Variants of a minibinder against a DUF3703 protein

The target, a DUF3703 domain-containing protein from Bacteroidota: MKFYTTLPKALSPNYKSELLKYKTEFDLGNLKSAWNHLEAAHILGQQYSYAHTFVHWKMLKFGFKIKSGKEIMGQIPRLIFGGAKSFVGKVPTGNPGGANVPPLKPFPINRNLQDIFAKAGVSKP

The starting binder, 66 residues long: QESEARIDAILRALREFVAFLVSHAANNPDEADDGMSDAEFDEYLRNMRREIDELLDQLRDFLRSQ

Predicted structure:
């Protein structure tokens, strides 16, 4: 087994849906909406090393697209340490993942995402 | 300069997570978009590798400019 923490099948459709919406809005130039979907994907996947790391790669790419040195620099430690934290289950609950928030600060999870976790029968982060 | 060694260390650390992403994608094709043919999936993996390499090159240039 190459990876210990994969996204549960019960969450996969919602996680993929947020990433698809991200790409659609990103390609349309709706960058604020695209970012919101990437934050949602981060929260859905934050407990799972692959899904968490994959979102941070997308956030790094987003930082280059919007030419934000702050986002680019902020994503480096998040990639390196955020993936490790997901593996050991120490990612701060509900953190949206962007460099515009403290990396270790927990945030309330909105009701739509809470409903997704509940319907999937999995623990929220 | 010390900064080149620091930049190289950062990029080396990130390449470990790159290997993780690509290996996971290759071993879990049903997590990619449904309906891909074998040829489309192979191209998907090649594009993922290419995109990651380009992003790491951009990151190197960015770090050198700081």
């Amino acid at each position: 087994m190459k990876f210990y923490t994969t996204l549960p099948k019960a969450l996969s459709p919602n996680y993929k849906s947020e990433l698809l919406k991200y790409k659609t809005e990103f390609d349309l130039g709706n960058l604020k909406s695209a970012w919101n979907h990437l934050e949602a994907a981060h929260i859905l996947g934050q407990q799972y090393s692959y899904a968490h790391t994959f979102v941070h790669w997308k956030m790094l790419k987003f930082g280059f697209k919007i030419k934000s040195g702050k986002e680019i620099m902020g994503q480096i430690p998040r990639l390196i340490f955020g993936g490790a934290k997901s593996f050991v289950g120490k990612v701060p609950t509900g953190n949206p993942g962007g460099a515009n928030v403290p990396p270790l600060k927990p945030f309330p999870i909105n009701r739509n995402l809470q409903d997704i976790f509940a319907k999937a029968g999995v623990s929220k982060p | 300069q010390e900064s080149e060694a620091r930049i190289d260390a950062i990029l080396r650390a990130l390449r470990e997570f790159v290997a993780f992403l690509v290996s996971h994608a290759a071993n879990n094709p049903d997590e990619a978009d449904d309906g891909m043919s074998d040829a489309e999936f192979d191209e998907y993996l090649r594009n993922m590798r290419r995109e990651i390499d380009e992003l790491l090159d951009q990151l190197r240039d960015f770090l050198r400019s700081q």

The site is mostly helical and rich in nonpolar side chains, and the binder covers it with two helices joined by a loop. Helix 1 lies against target Y50, T53, W57, L79 and I80, while helix 2 runs from target W57 past F64 to M73 and I76. The binder's loop reaches target K16. Nothing here has been tested in an assay: the structures and all effects on binding are computed predictions.

1. F17->W and N27->D, both in helix 1, improve the modelled interface. W17 keeps the phenylalanine's contacts with target T53 and I80, reaches G83 and hydrogen-bonds to the I80 backbone. Position 27 has no lasting target contact in either form, and binder E31 loses its backbone hydrogen bond to target K16. The indole NH, a donor that phenylalanine lacks, may explain the gain, but the trial does not separate the mutations. Both are carried forward.

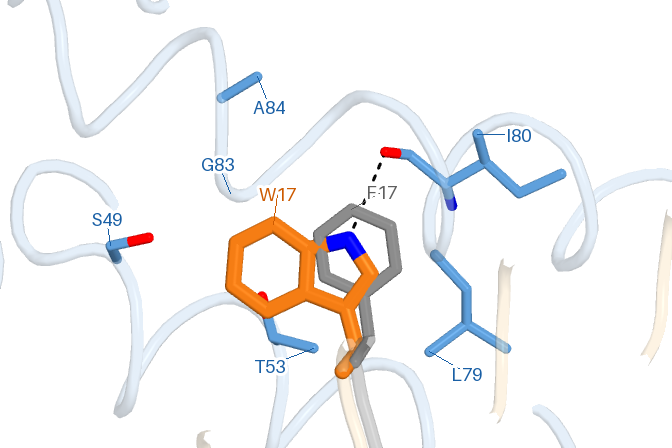
F17->W near target T53, I80 and G83, with the old side chain gray, the new one orange and target residues blue. Each close-up shows one of several predicted models, with close polar atoms joined by dashes; the text goes by what most predictions agree on, which may be fewer bonds.

2. E31->M, in the loop, gives a poorer predicted binder and is dropped. The glutamate only grazes target T6, L7 and K16, whereas methionine settles against T6 and Y50. Contacts shift elsewhere too: binder W17 gains target A84 but loses T53 and the hydrogen bond to I80, and binder L55 leaves target L60. A nonpolar side chain here may pull the binder out of its better pose.

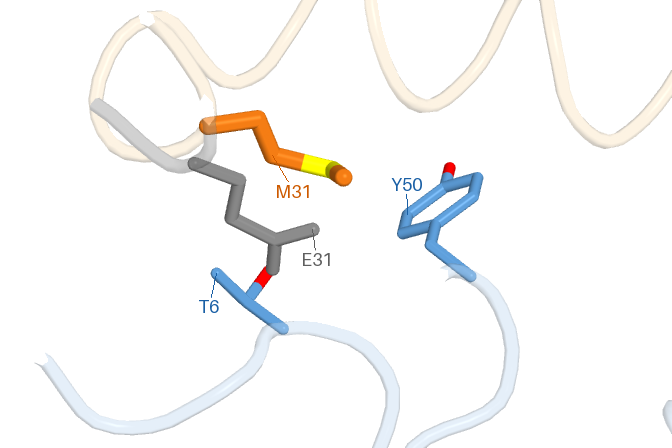
E31->M beside target T6 and Y50, with the old binder laid onto the new pose.

3. With F20->V in helix 1 and E51->R in helix 2, the modelled interface deteriorates sharply, and neither is kept. In the running best, F20 just brushes target Y50, while E51 forms salt bridges with target K58 and K61. The variant cannot be placed reliably. Repulsion between arginine and those lysines is a plausible cause, though the smaller side chain at 20 may contribute.

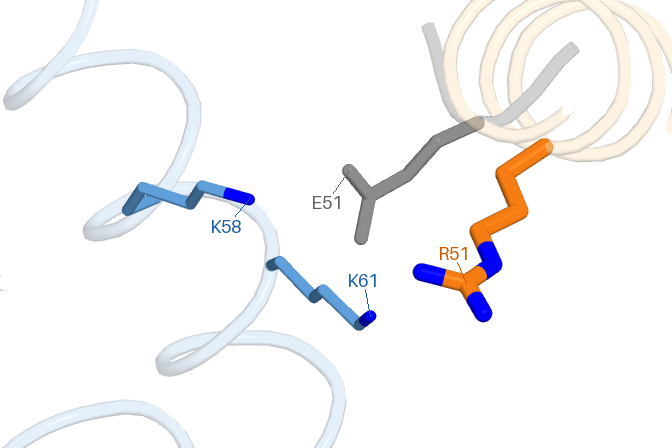
E51->R beside target K58 and K61, with the variant laid onto the earlier pose.

4. F62->L, near the end of helix 2, makes a much poorer predicted binder. The phenylalanine sits among target F64, G69, I72 and M73, and the leucine variant has no dependable pose. Since leucine is also hydrophobic, this patch seems to need the ring's size or flat shape as well. F62 stays.

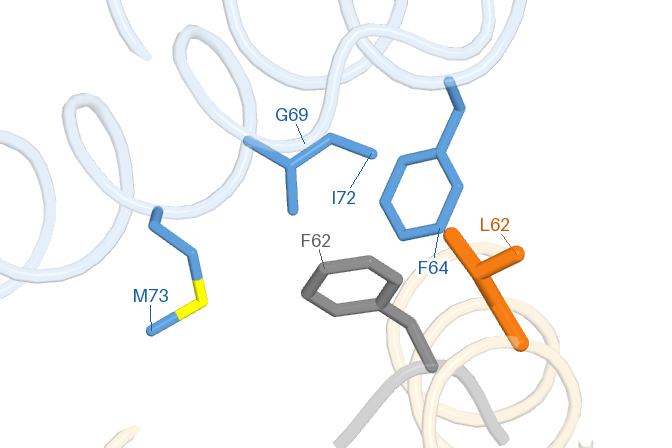
F62->L among target F64, G69, I72 and M73.

5. The modelled interface deteriorates greatly with H24->D in helix 1, so the histidine remains. Its ring rests on target T6 and Y50; with aspartate, the binder's placement is uncertain. A short, charged side chain probably cannot replace that packing and is costly to shield from water.

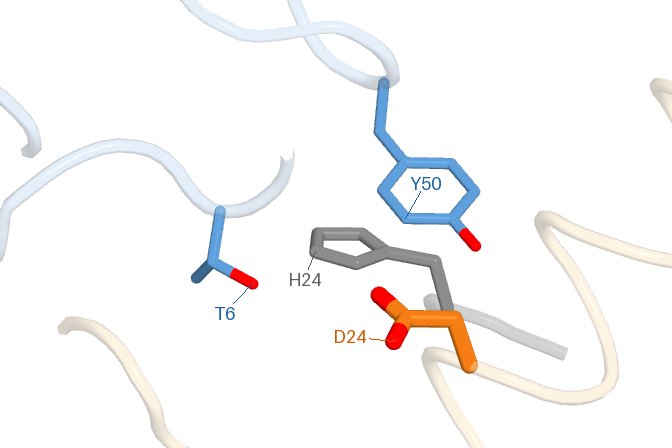
H24->D near target T6 and Y50, with the variant overlaid on the earlier pose.

6. D30->P, in the loop, yields a far poorer predicted binder and is discarded. The backbone of D30 hydrogen-bonds to target K16, and no trustworthy pose emerges for the variant. Proline restricts the backbone and removes its NH, so it may prevent the loop from taking the shape that fits here.

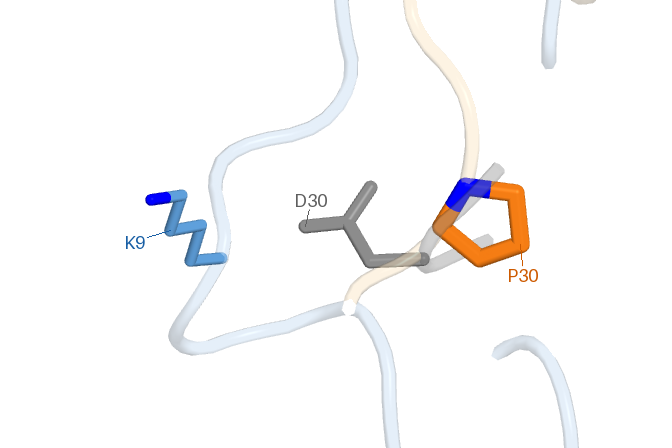
D30->P near target K9, with the variant superimposed on the earlier pose.

7. L21->E, in helix 1, leaves the modelled interface about as good as before and is not adopted. Leucine touches target Y50, T53, F54 and W57, of which glutamate keeps only T53. Meanwhile binder E16 gains a salt bridge to target K85, and binder W17 trades target T53 for A84 and K85. These gains may offset the lost packing against the aromatic rings.

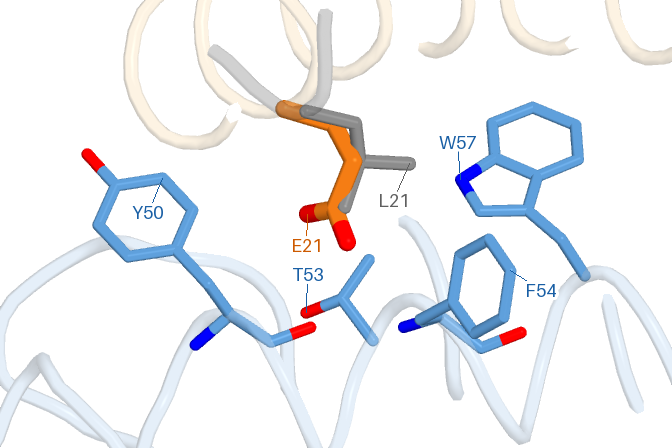
L21->E facing target Y50, T53, F54 and W57.

8. E51->Y, in helix 2, produces a much poorer predicted binder, and E51 is retained. Tyrosine cannot form the glutamate's salt bridges with target K58 and K61, and the variant finds no reliable pose. With position 20 untouched this time, the result points more directly than trial 3 to a need for negative charge beside these lysines, though added bulk may also matter.

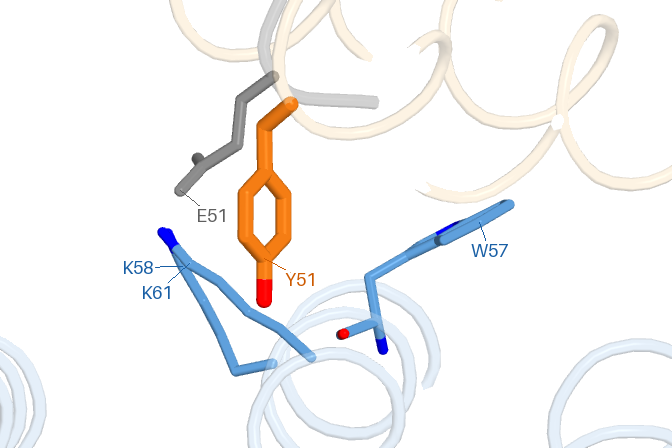
E51->Y near target W57, K58 and K61, with the variant laid onto the earlier pose.

9. With E31->Q in the loop, predicted binding is essentially unchanged, and the running best stands. Like glutamate, glutamine skims target T6, L7 and K16, and it adds a faint contact with S12. The charge appears dispensable when the replacement is polar and similar in size.

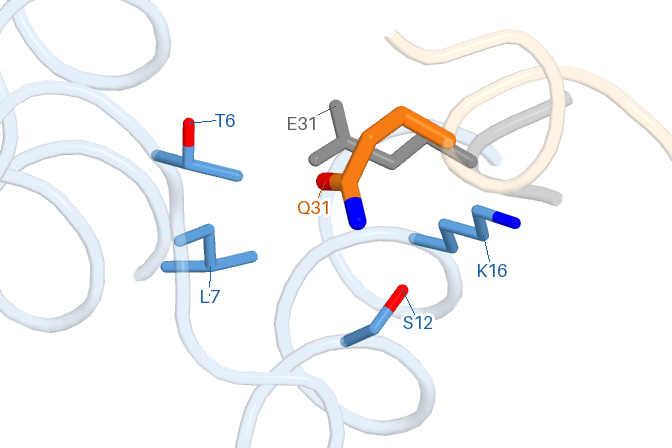
E31->Q near target T6, L7, S12 and K16.

10. F62->A, in helix 2, causes the modelled interface to deteriorate severely and is rejected. A methyl group replaces the ring that lies against target F64, G69, I72 and M73, and the binder can no longer be positioned with confidence. As with leucine, the likely problem is an underfilled hydrophobic patch.

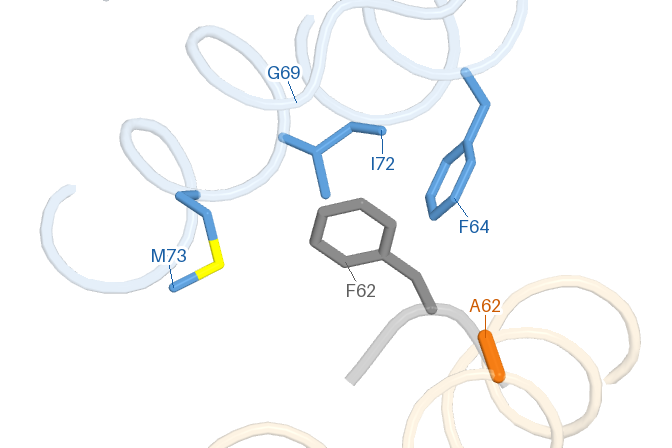
F62->A by target F64, G69, I72 and M73, with the variant overlaid on the earlier pose.

11. W17->E, in helix 1, gives a better predicted binder, which becomes the running best. Tryptophan's contacts with target T53 and I80 go, including the hydrogen bond. Glutamate instead lies along target G83 and K85, hydrogen-bonding to the backbone of A84, K85 and S86 and to the S86 side chain. A carboxylate is well suited to a loop's exposed NH groups, and this network apparently outweighs the aromatic packing it replaces. Binder E31 also regains its backbone hydrogen bond to target K16.

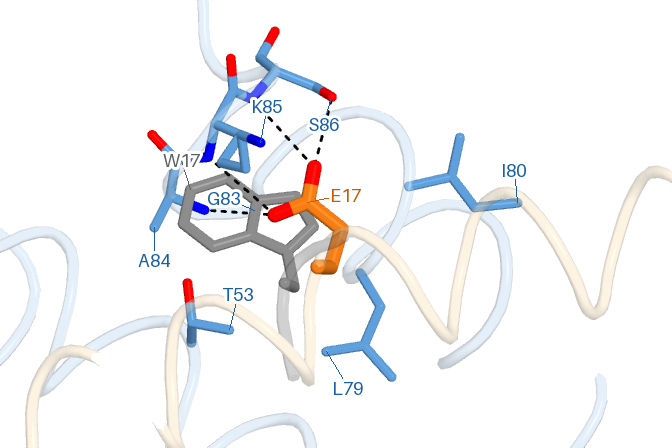
W17->E with target T53, I80 and the loop from G83 to S86.

12. The modelled interface improves with V18->G in helix 1, and the mutation is carried forward. Valine presses against target W57, which glycine hardly reaches. Binder I10, E16 and E31 gain packing on target I76, K85 and T6 respectively, while binder L21 loses target T53. Glycine usually destabilizes a helix and the local contact does not explain the gain, but removing bulk may let helix 1 seat better along its length.

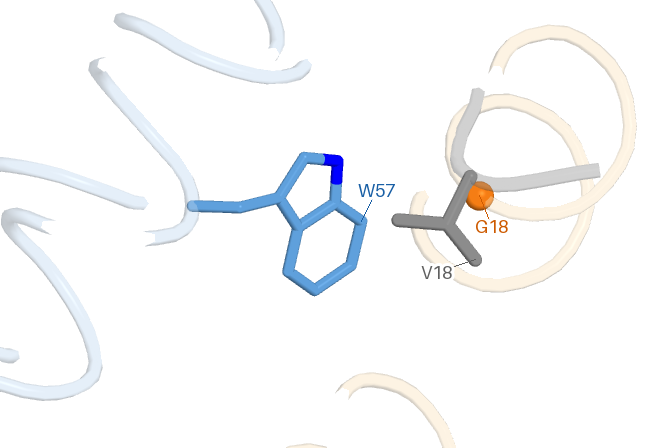
V18->G next to target W57.

13. A32->D, in the loop, makes little difference to predicted binding and is left out. Alanine's backbone hydrogen bond to target K16 gives way to a hydrogen bond and packing between aspartate and target Y50. Binder L21, H24 and A25 also pick up target T53, T5 and Y50 respectively. The two arrangements seem roughly equivalent.

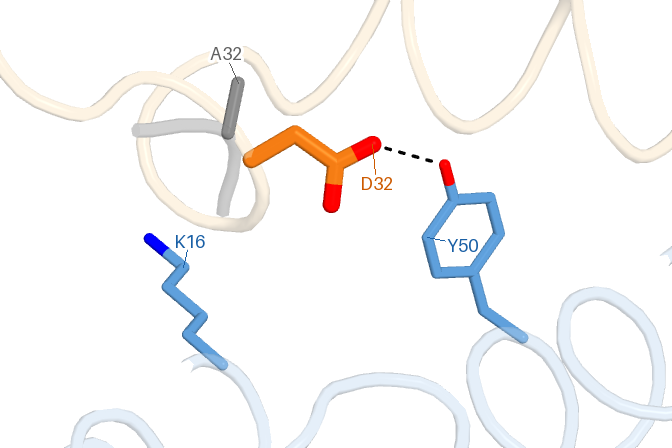
A32->D with target K16 and Y50.

14. After E16->S in helix 1, the modelled interface holds about level, and the running best keeps E16. Glutamate lies against target K85 and forms a salt bridge with it, while serine hydrogen-bonds to the same lysine. A neutral polar partner appears to be enough.

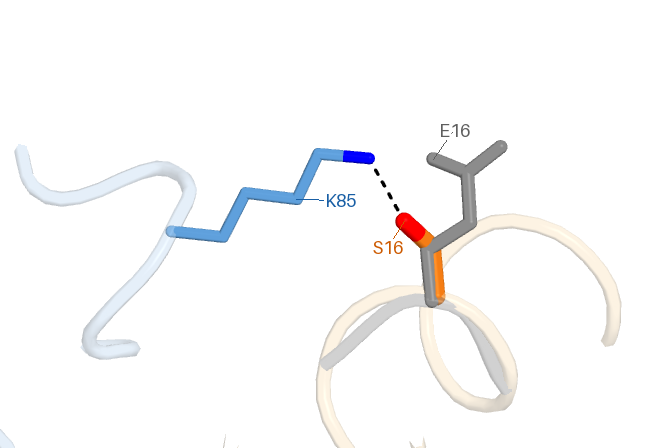
E16->S beside target K85.

15. A13->V, in helix 1, gives a comparable predicted binder and is not taken up. Both side chains contact target I80, and binder I10 loses touch with target I76. The larger valine finds no new partner, which may be why it adds nothing.

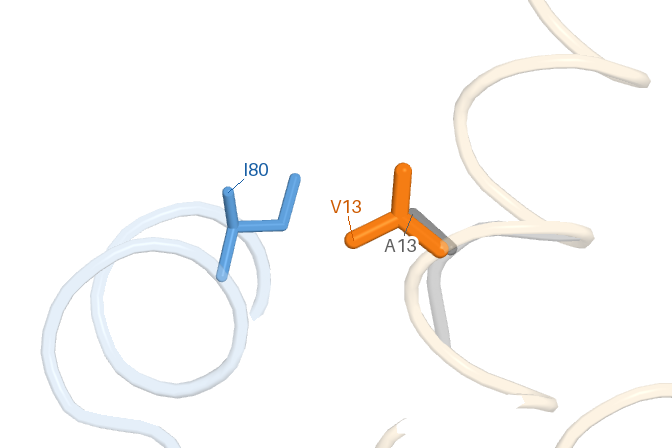
A13->V beside target I80.

16. With E31->W in the loop and L59->F in helix 2, the modelled interface deteriorates, and both are dropped. Position 31 exchanges target T6 and its backbone hydrogen bond to K16 for packing on Y50, A51 and F54. F59 keeps the leucine's contacts with target F64 and I76 and adds I72. Binder D30 gains bonds to target K9 and K16, while binder I10 loses target I76. The move toward target Y50 resembles that of E31->M, but either mutation could be responsible.

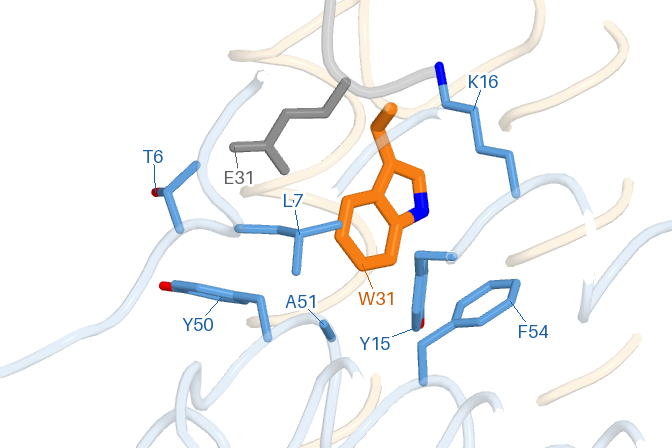
E31->W with target T6, K16, Y50, A51 and F54.

The best design overall comes from trial 12. It differs from the start by F17->E, V18->G and N27->D, and is a far better predicted binder.

Its sequence: QESEARIDAILRALREEGAFLVSHAADNPDEADDGMSDAEFDEYLRNMRREIDELLDQLRDFLRSQ

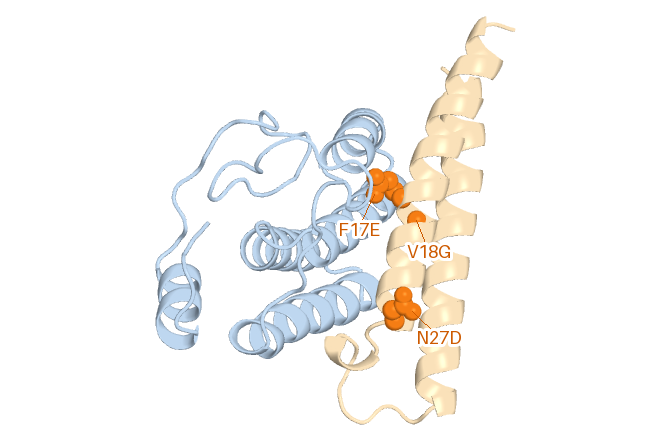
The final complex, with the target pale blue, the binder pale orange and the side chains that differ from the start as orange spheres.

For this target, the predictions favor a hydrophobic binding face supported by well-placed acidic residues. On helix 2 they favor phenylalanine at 62, against target F64, G69, I72 and M73, and glutamate at 51, opposite target K58 and K61. Between these, binder I52, L55, L56 and L59 cover target W57, F64 and I76, though none is varied alone. On helix 1 they favor glutamate at 17 to hydrogen-bond with the target's A84–S86 loop, glycine over valine at 18 beside target W57, and histidine at 24 against target Y50.

Binder positions 13, 16, 21 and 32 tolerate the replacements tried, and 31 accepts glutamine. The changes to avoid, on these predictions, are a smaller side chain at 62, loss of the acid at 51, aspartate at 24, proline at 30 and, probably, large nonpolar side chains at 31.